# Reading mutations in a minibinder against a ribbon-helix-helix protein

The target is a ribbon-helix-helix domain-containing protein from Bacilli.

Target sequence: MKKRINVYIPEALHNDIKDYLVDNQEFKTISEMVSVLLRRYIDNEEVLEESKIAQIEKDLKATNRHSRILMQQMTTLLKKQDAVPTDLYKDSYFYKKAVEIIDDDFKNKKMNHKPVEDRKENKQTTDDIFKNIYG

Starting minibinder sequence: GPSEEEQREMREEAKRVVAEAKAKGVNRQLQIQLTYLSLMLKATDDPDIAAILMQAMEQTMAMLRRQIAAS

Predicted starting complex, target first:
């Protein structure tokens, strides 16, 4: 059974709600949106955009931490196989080259030293990566 | 271990994911991570290391794709 309530809201908010419904398709009607969001608030769920932003920031920080840990684990593994000569991932030529590729900072030949000459495919792969970015 | 063709396909898919992430400005750190793993995959001749690298690349691409879809 549904009950009707009447409320007054600012005209600007009413217009923003209509635009949100058209743009996002999360809710079909204003009535559905209000019902869902009030239920979330009453049940102590995150219903505010600020809470979603805070969660995204936490997820990004966790992702960055996990990324650094993963890269260090791989560097340590490959060093034990003599495939990488450095202890820290940030000192590896693979990491430095990856940063250059992503930042388009590949213009300095001094940074492309041949410490991976035994693995020359890395230099060719780097060029191939740039060529395929236009996909 | 993964075949040479599977490794090549993984590196090519990584390039596509990085290109899309870069175009949308999504998560520079994961772009670096994926590129780093791809370079190491090309360099290794150990099939056990290649398998580990490919698994890490799959996980990295999944994270990037989720963030690209959310952007």
């Amino acid at each position: 059974m549904k009950k009707r309530i009447n409320v007054y809201i600012p005209e600007a908010l009413h217009n923003d709600i209509k635009d949100y419904l058209v743009d996002n398709q999360e809710f079909k009607t204003i009535s559905e949106m209000v019902s869902v969001l009030l239920r979330r608030y009453i049940d102590n769920e995150e219903v505010l955009e600020e809470s979603k932003i805070a969660q995204i920031e936490k997820d990004l920080k966790a992702t960055n931490r996990h990324s650094r840990i993963l890269m260090q684990q791989m560097t340590t593994l490959l060093k034990k196989q003599d495939a990488v000569p450095t202890d820290l991932y940030k000192d590896s030529y693979f990491y430095k080259k990856a940063v250059e590729i992503i930042d388009d900072d590949f213009k300095n030949k001094k940074m492309n030293h041949k410490p991976v000459e035994d693995r020359k495919e890395n230099k060719q792969t780097t060029d191939d990566i740039f060529k395929n970015i236009y996909g | 271990g993964p075949s040479e063709e599977e490794q090549r396909e993984m590196r090519e898919e990584a390039k596509r994911v990085v290109a899309e992430a870069k175009a949308k400005g999504v998560n520079r750190q994961l772009q670096i991570q994926l590129t780093y793993l791809s370079l190491m995959l090309k360099a290794t001749d150990d099939p056990d290391i290649a398998a580990i690298l490919m698994q890490a690349m799959e996980q990295t691409m999944a994270m990037l794709r989720r963030q690209i879809a959310a952007s």

Every structure and binding effect described here is computed, not measured.

## 1. Positions 18 and 39

Carrying V to F at position 18 and L to W at position 39, the binder forms a predicted complex that appears less stable than that of its parent, the starting design.

In the parent, L39 on helix 2 rests against the target's F94, K97, A98 and I101, while V18 on helix 1 grazes target I102. The mutant has no reliable bound structure. The larger rings may crowd this surface, but neither can be blamed alone. The parent stays.

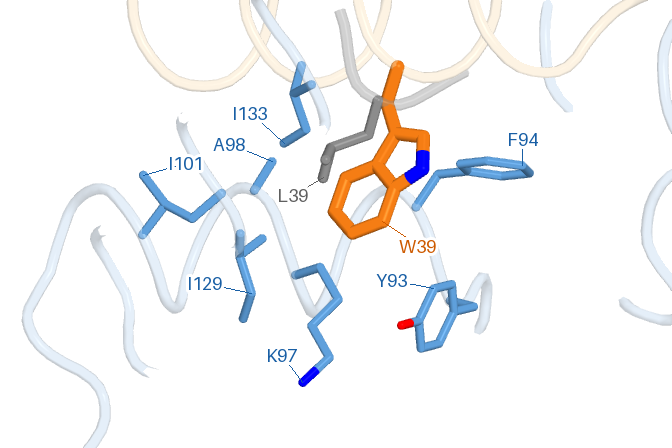
L to W at position 39 near target F94, K97, A98 and I101, with the old side chain gray, the new one orange and target residues blue. The close-ups each come from a single predicted structure, whose polar contacts are dashed; only those that persist from model to model count as bonds in the text.

## 2. Positions 19 and 32

The mutant with A to F at position 19 and I to F at position 32 is predicted to engage the target far less strongly than the parent does.

Binder A19, on helix 1, makes no lasting target contact, but I32 on helix 2 fits against the target's Y95, V99 and I102. The mutant cannot be placed with confidence. A rigid ring may fit that hydrophobic patch less well than branched isoleucine, or bulk at position 19 may disturb the binder's fold. Both mutations are dropped.

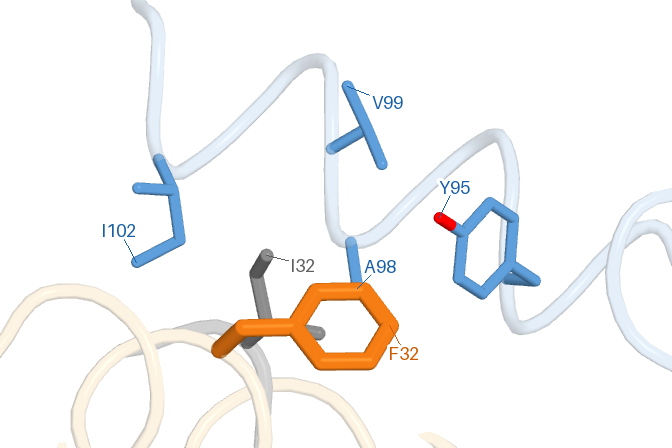
I to F at position 32, with target Y95, A98, V99 and I102.

## 3. Positions 39 and 43

The mutant with L to K at position 39 and A to R at position 43 is predicted to be a much weaker binder than the parent.

The parent's L39 and A43, a helical turn apart, both lie against target F94. No dependable pose emerges for the mutant. A plausible cost is putting charge where leucine covers a largely nonpolar patch, next to the target's positive K97. The parent is kept.

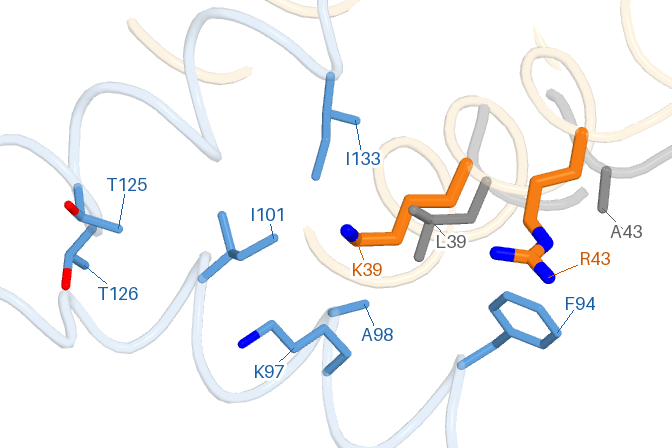
L to K at position 39 and A to R at position 43, with target F94, K97, A98 and I101.

## 4. Positions 39 and 42

When you put L to V at position 39 and K to R at position 42 into the binder, predicted affinity falls.

The shorter V39 keeps target F94 but no longer reaches K97, A98 or I101. Binder R42 lies against target I133, whereas the lysine only brushes target E121, and binder Q33 loses target M71. The reduced packing at position 39 is a likely cause. Together with the tryptophan and lysine mutants, this suggests that both the size and the nonpolar character of leucine matter. Neither mutation is kept.

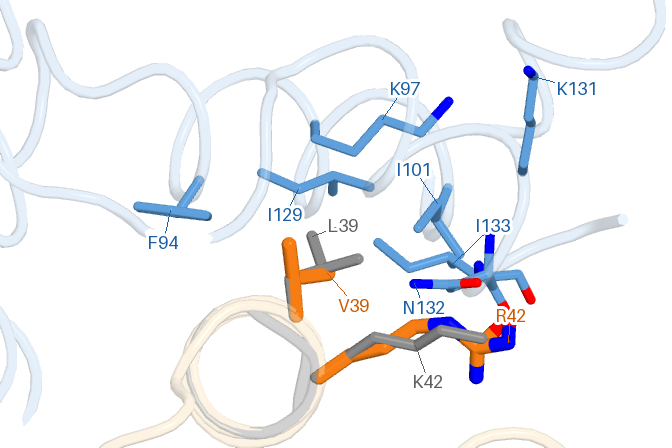
L to V at position 39 and K to R at position 42 near target F94, I101 and I133, with the old binder laid onto the new pose.

## 5. Positions 28 and 33

Carrying R to L at position 28 and Q to M at position 33, the binder gives a modelled complex that appears far less stable than the parent's.

On the parent's helix 2, R28 forms a salt bridge with target D103, and Q33 hydrogen bonds to target S67 while resting against S67, L70 and M71. The mutant's placement is uncertain, but its nonpolar side chains cannot reproduce those polar links, which may explain the loss. The parent stays.

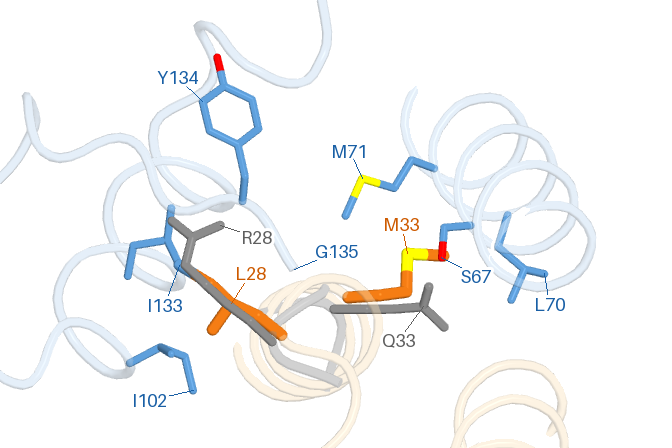
Q to M at position 33 and R to L at position 28, with target S67, L70, M71 and I102.

## 6. Positions 37 and 63

The mutant with L to A at position 37 and M to Q at position 63 is expected to engage the target less strongly than the parent does.

Binder L37 on helix 2 only skims the target's L70 and M74, and binder M63 on helix 3 has no steady partner. With no trustworthy mutant pose, the contacts do not explain the result. Leucine might help support the binder's own helices. This pair is set aside.

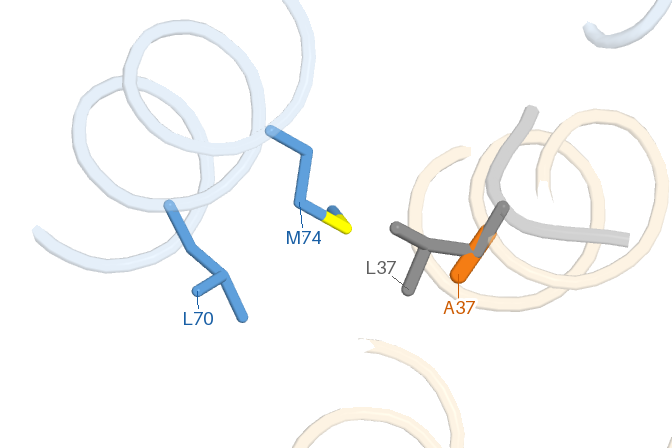
L to A at position 37, with target L70 and M74.

## 7. Positions 63 and 67

The mutant with M to Q at position 63 and Q to M at position 67 is predicted to be a stronger binder than the parent.

Little changes at these helix 3 sites. Binder Q63 picks up a faint contact with target T63, and M67 grazes that same threonine, where the old glutamine grazes target L60 too. Farther away, binder L37 settles against target L70, while binder K22 gains packing with target I102 and moves its salt bridge from D104 to D105. The benefit may come from a small shift in how the binder sits, and neither mutation can claim it alone. This mutant becomes the parent.

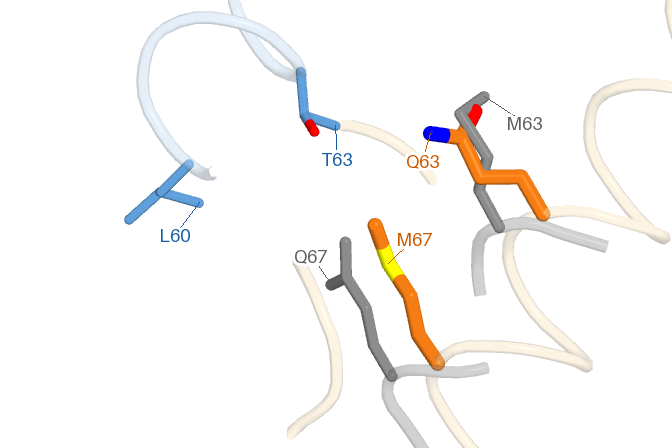
Q to M at position 67 and M to Q at position 63, with target L60 and T63.

## 8. Positions 28 and 29

When you put R to E at position 28 and Q to N at position 29 into the new parent, predicted affinity falls sharply.

Binder E28 touches target I102, but places a negative charge near target D103, where arginine makes a salt bridge. Binder N29 keeps the glutamine's contact with target N64 and its hydrogen bond to S67, but not its packing against S67. Binder K22 also loses its packing with target I102. Turning attraction into repulsion is probably the main cost. Both mutations are dropped.

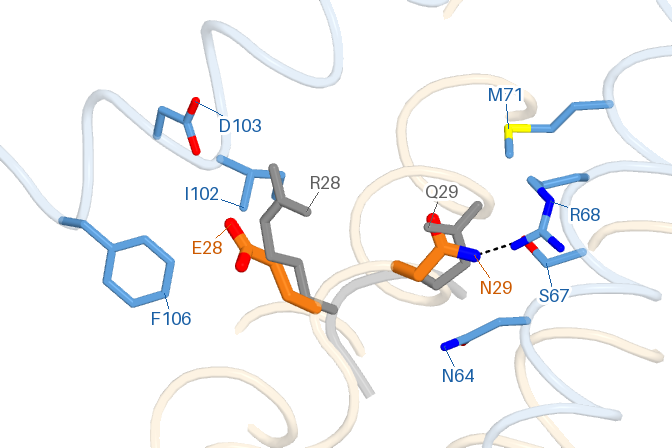
Q to N at position 29 and R to E at position 28, with target N64, S67, I102 and D103.

## 9. Positions 29 and 49

Carrying Q to T at position 29 and I to N at position 49, the binder forms a computed complex that appears less stable than the parent's.

Binder T29 touches and hydrogen bonds to target N64 but gives up S67. On helix 3, N49 meets target L77 instead of the isoleucine's partners, L78 and Q81. Elsewhere, binder L37 gains target M74 and binder K22 loses packing with target I102. Threonine may be too short to span its site, and polar asparagine may be a poor match for leucines. The parent stays.

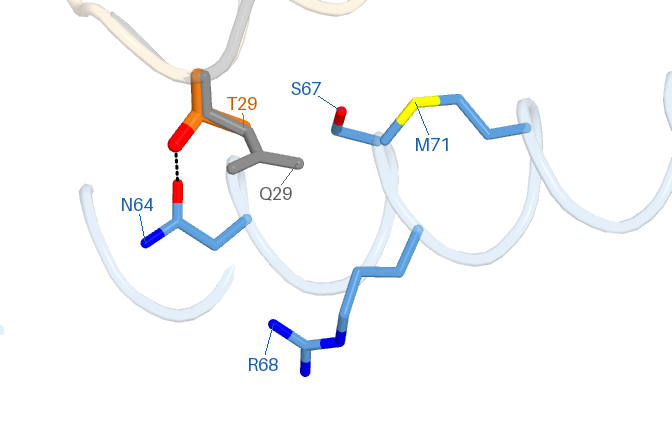
Q to T at position 29, with target N64, S67, R68 and M71.

## 10. Positions 12 and 29

The mutant with E to P at position 12 and Q to W at position 29 is predicted to engage the target less strongly than the parent does.

Binder W29 spreads across the target's N64, R68, M71 and Y95, and bonds to S67 through its own backbone. The glutamine's packing against S67 goes, as does that of binder K22 against target I102. Position 12 has no steady target contact in either form, but proline tends to break helices and may weaken helix 1, masking any value in the tryptophan. Neither mutation is kept.

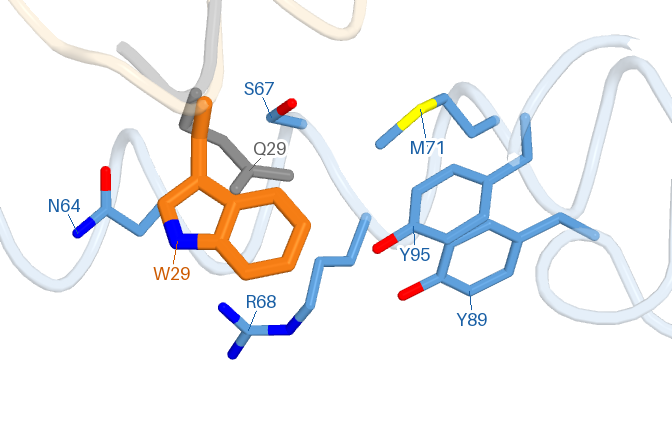
Q to W at position 29, with target N64, S67, R68, M71 and Y95.

## 11. Positions 36 and 43

The mutant with Y to F at position 36 and A to E at position 43 is, by prediction, a stronger binder than the parent.

On helix 2, F36 keeps the ring's contacts with the target's M71, F94 and Y95, but loses the tyrosine's hydrogen bonds to target T75 and the M71 backbone. The longer E43 keeps target F94 and also reaches I129. Binder A56 takes over from L37 against target L70, while binder K22 loses its packing with target I102 and its salt bridge to D105.

Burying a hydroxyl means stripping away its water, so those hydrogen bonds may bring little net benefit. The gain could equally come from the glutamate's reach. Both mutations pass into the new parent.

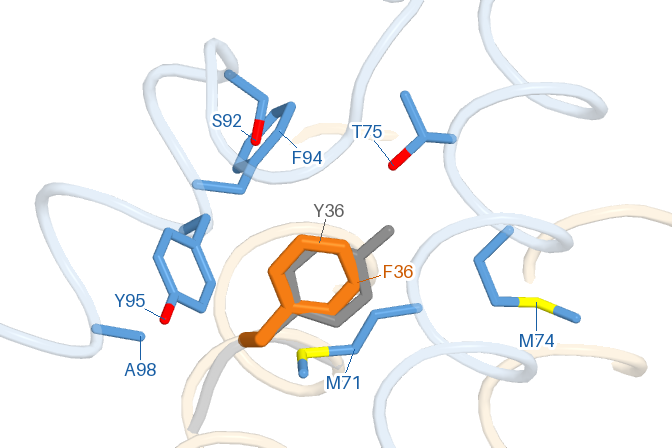
Y to F at position 36 near target M71, T75, F94 and Y95, with the old binder laid onto the new pose.

## 12. Positions 33 and 43

When you put Q to F at position 33 and E to A at position 43 into this parent, computed affinity falls steeply.

Binder F33 meets the target's S67, L70 and M71, as glutamine does, but lacks the hydrogen bond to S67. Binder A43 keeps target F94 and loses I129. Packing also disappears between binder Q29, I52 and A56 and target S67, L77 and L70, respectively, as though the ring wedges the helices apart. The parent is kept.

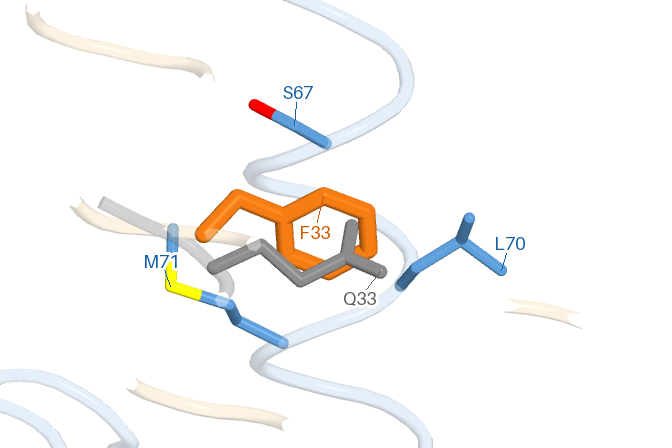
Q to F at position 33, with target S67, L70 and M71.

## 13. Positions 30 and 33

Carrying L to F at position 30 and Q to I at position 33, the binder gives a predicted complex that appears much less stable than the parent's.

The parent's L30 leans on target T63, near the bond between binder Q33 and target S67. The mutant has no reliable pose. Isoleucine cannot make that side-chain bond, and phenylalanine may add crowding. Both mutations are dropped.

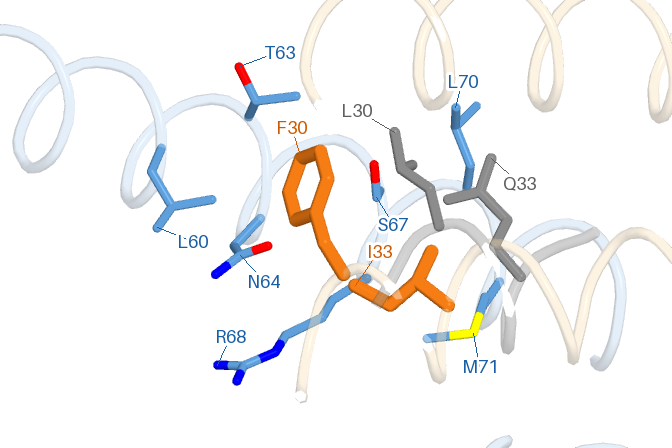
Q to I at position 33 and L to F at position 30, with target T63, S67, L70 and M71.

## 14. Positions 22 and 42

The mutant with K to R at position 22 and K to R at position 42 is predicted to engage the target about as strongly as the parent does.

On helix 1, R22 bonds to the target backbone at I101 instead of I102 and rests against target F106. Binder R42 reaches the target's I133 and Y134, where lysine has no steady contact. Both swaps preserve charge, and the added contacts bring no clear net gain. The parent stays.

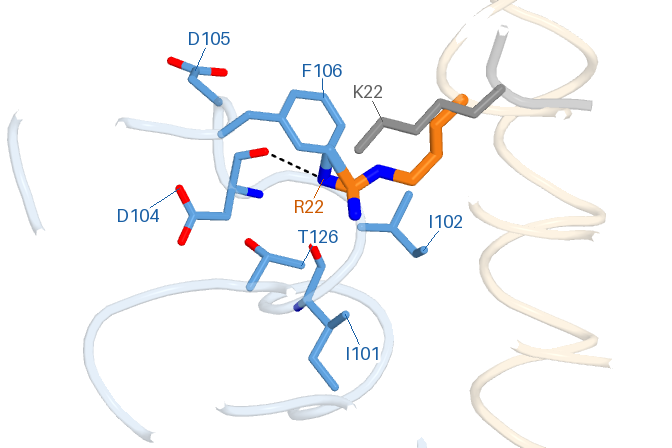
K to R at position 22, with target I101, I102 and F106.

## 15. Positions 33 and 43

The mutant with Q to M at position 33 and E to A at position 43 is expected to be a weaker binder than the parent.

Binder M33 still covers the target's S67, L70 and M71, without the hydrogen bond. Binder A43 again loses target I129, and binder Q29 loses packing with target S67. This mutant differs from mutant 12 only at position 33, so its smaller loss suggests that flexible methionine fits there better than a rigid ring. It is not carried forward.

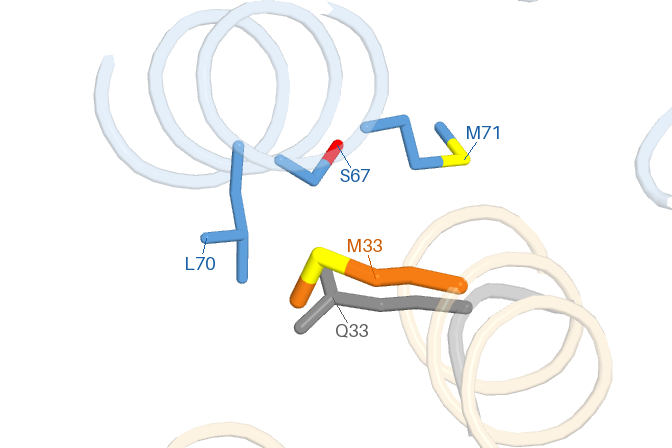
Q to M at position 33, with target S67, L70 and M71.

## 16. Positions 33 and 40

When you put Q to P at position 33 and M to F at position 40 into the binder, predicted affinity falls far below the parent's.

The parent's M40 nestles among the target's M74, L78 and F94. The mutant cannot be positioned reliably. Proline removes the amide that bonds to target S67 and probably distorts helix 2, while phenylalanine may not adapt to the methionine's space. The parent stays.

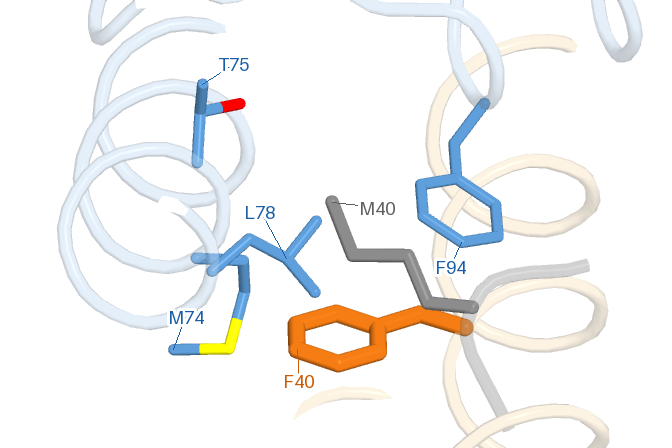
M to F at position 40, with target M74, T75, L78 and F94.

## The resulting design and what the target favors

The best design is mutant 11, predicted to bind far better than the start, with a confidently modelled interface. It carries Y to F at position 36, A to E at position 43, M to Q at position 63 and Q to M at position 67.

Final sequence: GPSEEEQREMREEAKRVVAEAKAKGVNRQLQIQLTFLSLMLKETDDPDIAAILMQAMEQTMAQLRRMIAAS

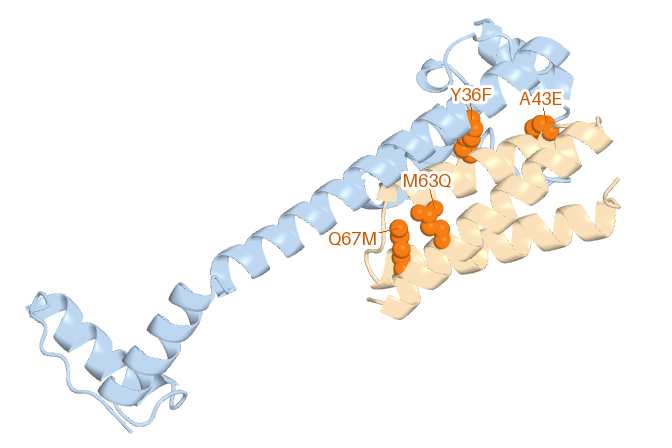
The whole final complex, with the target pale blue, the binder pale orange and the side chains that differ from the start as orange spheres.

The predictions favor a closely fitted, mostly nonpolar face on binder helix 2. Its I32, T35, F36, L39 and M40 cover the target surface around M71, M74, F94, Y95 and I102. On helix 3, the nonpolar I49, I52, L53 and A56 extend the interface along the target from L70 to Q81. Binder F36 with E43, and Q63 with M67, are favored as pairs.

Beside this face, the predictions favor a positive residue at binder position 28 for target D103, and glutamines at 29 and 33 that both pack against and hydrogen bond to target S67. Lysines or arginines serve about equally at binder positions 22 and 42.

They disfavor mutants with a negative or nonpolar residue at 28, a nonpolar one at 33, a polar one at 49, rings at 32 or 40, a larger, smaller or charged replacement for L39, or proline within a helix. Each of these comes with a second mutation, so its individual cost remains an inference.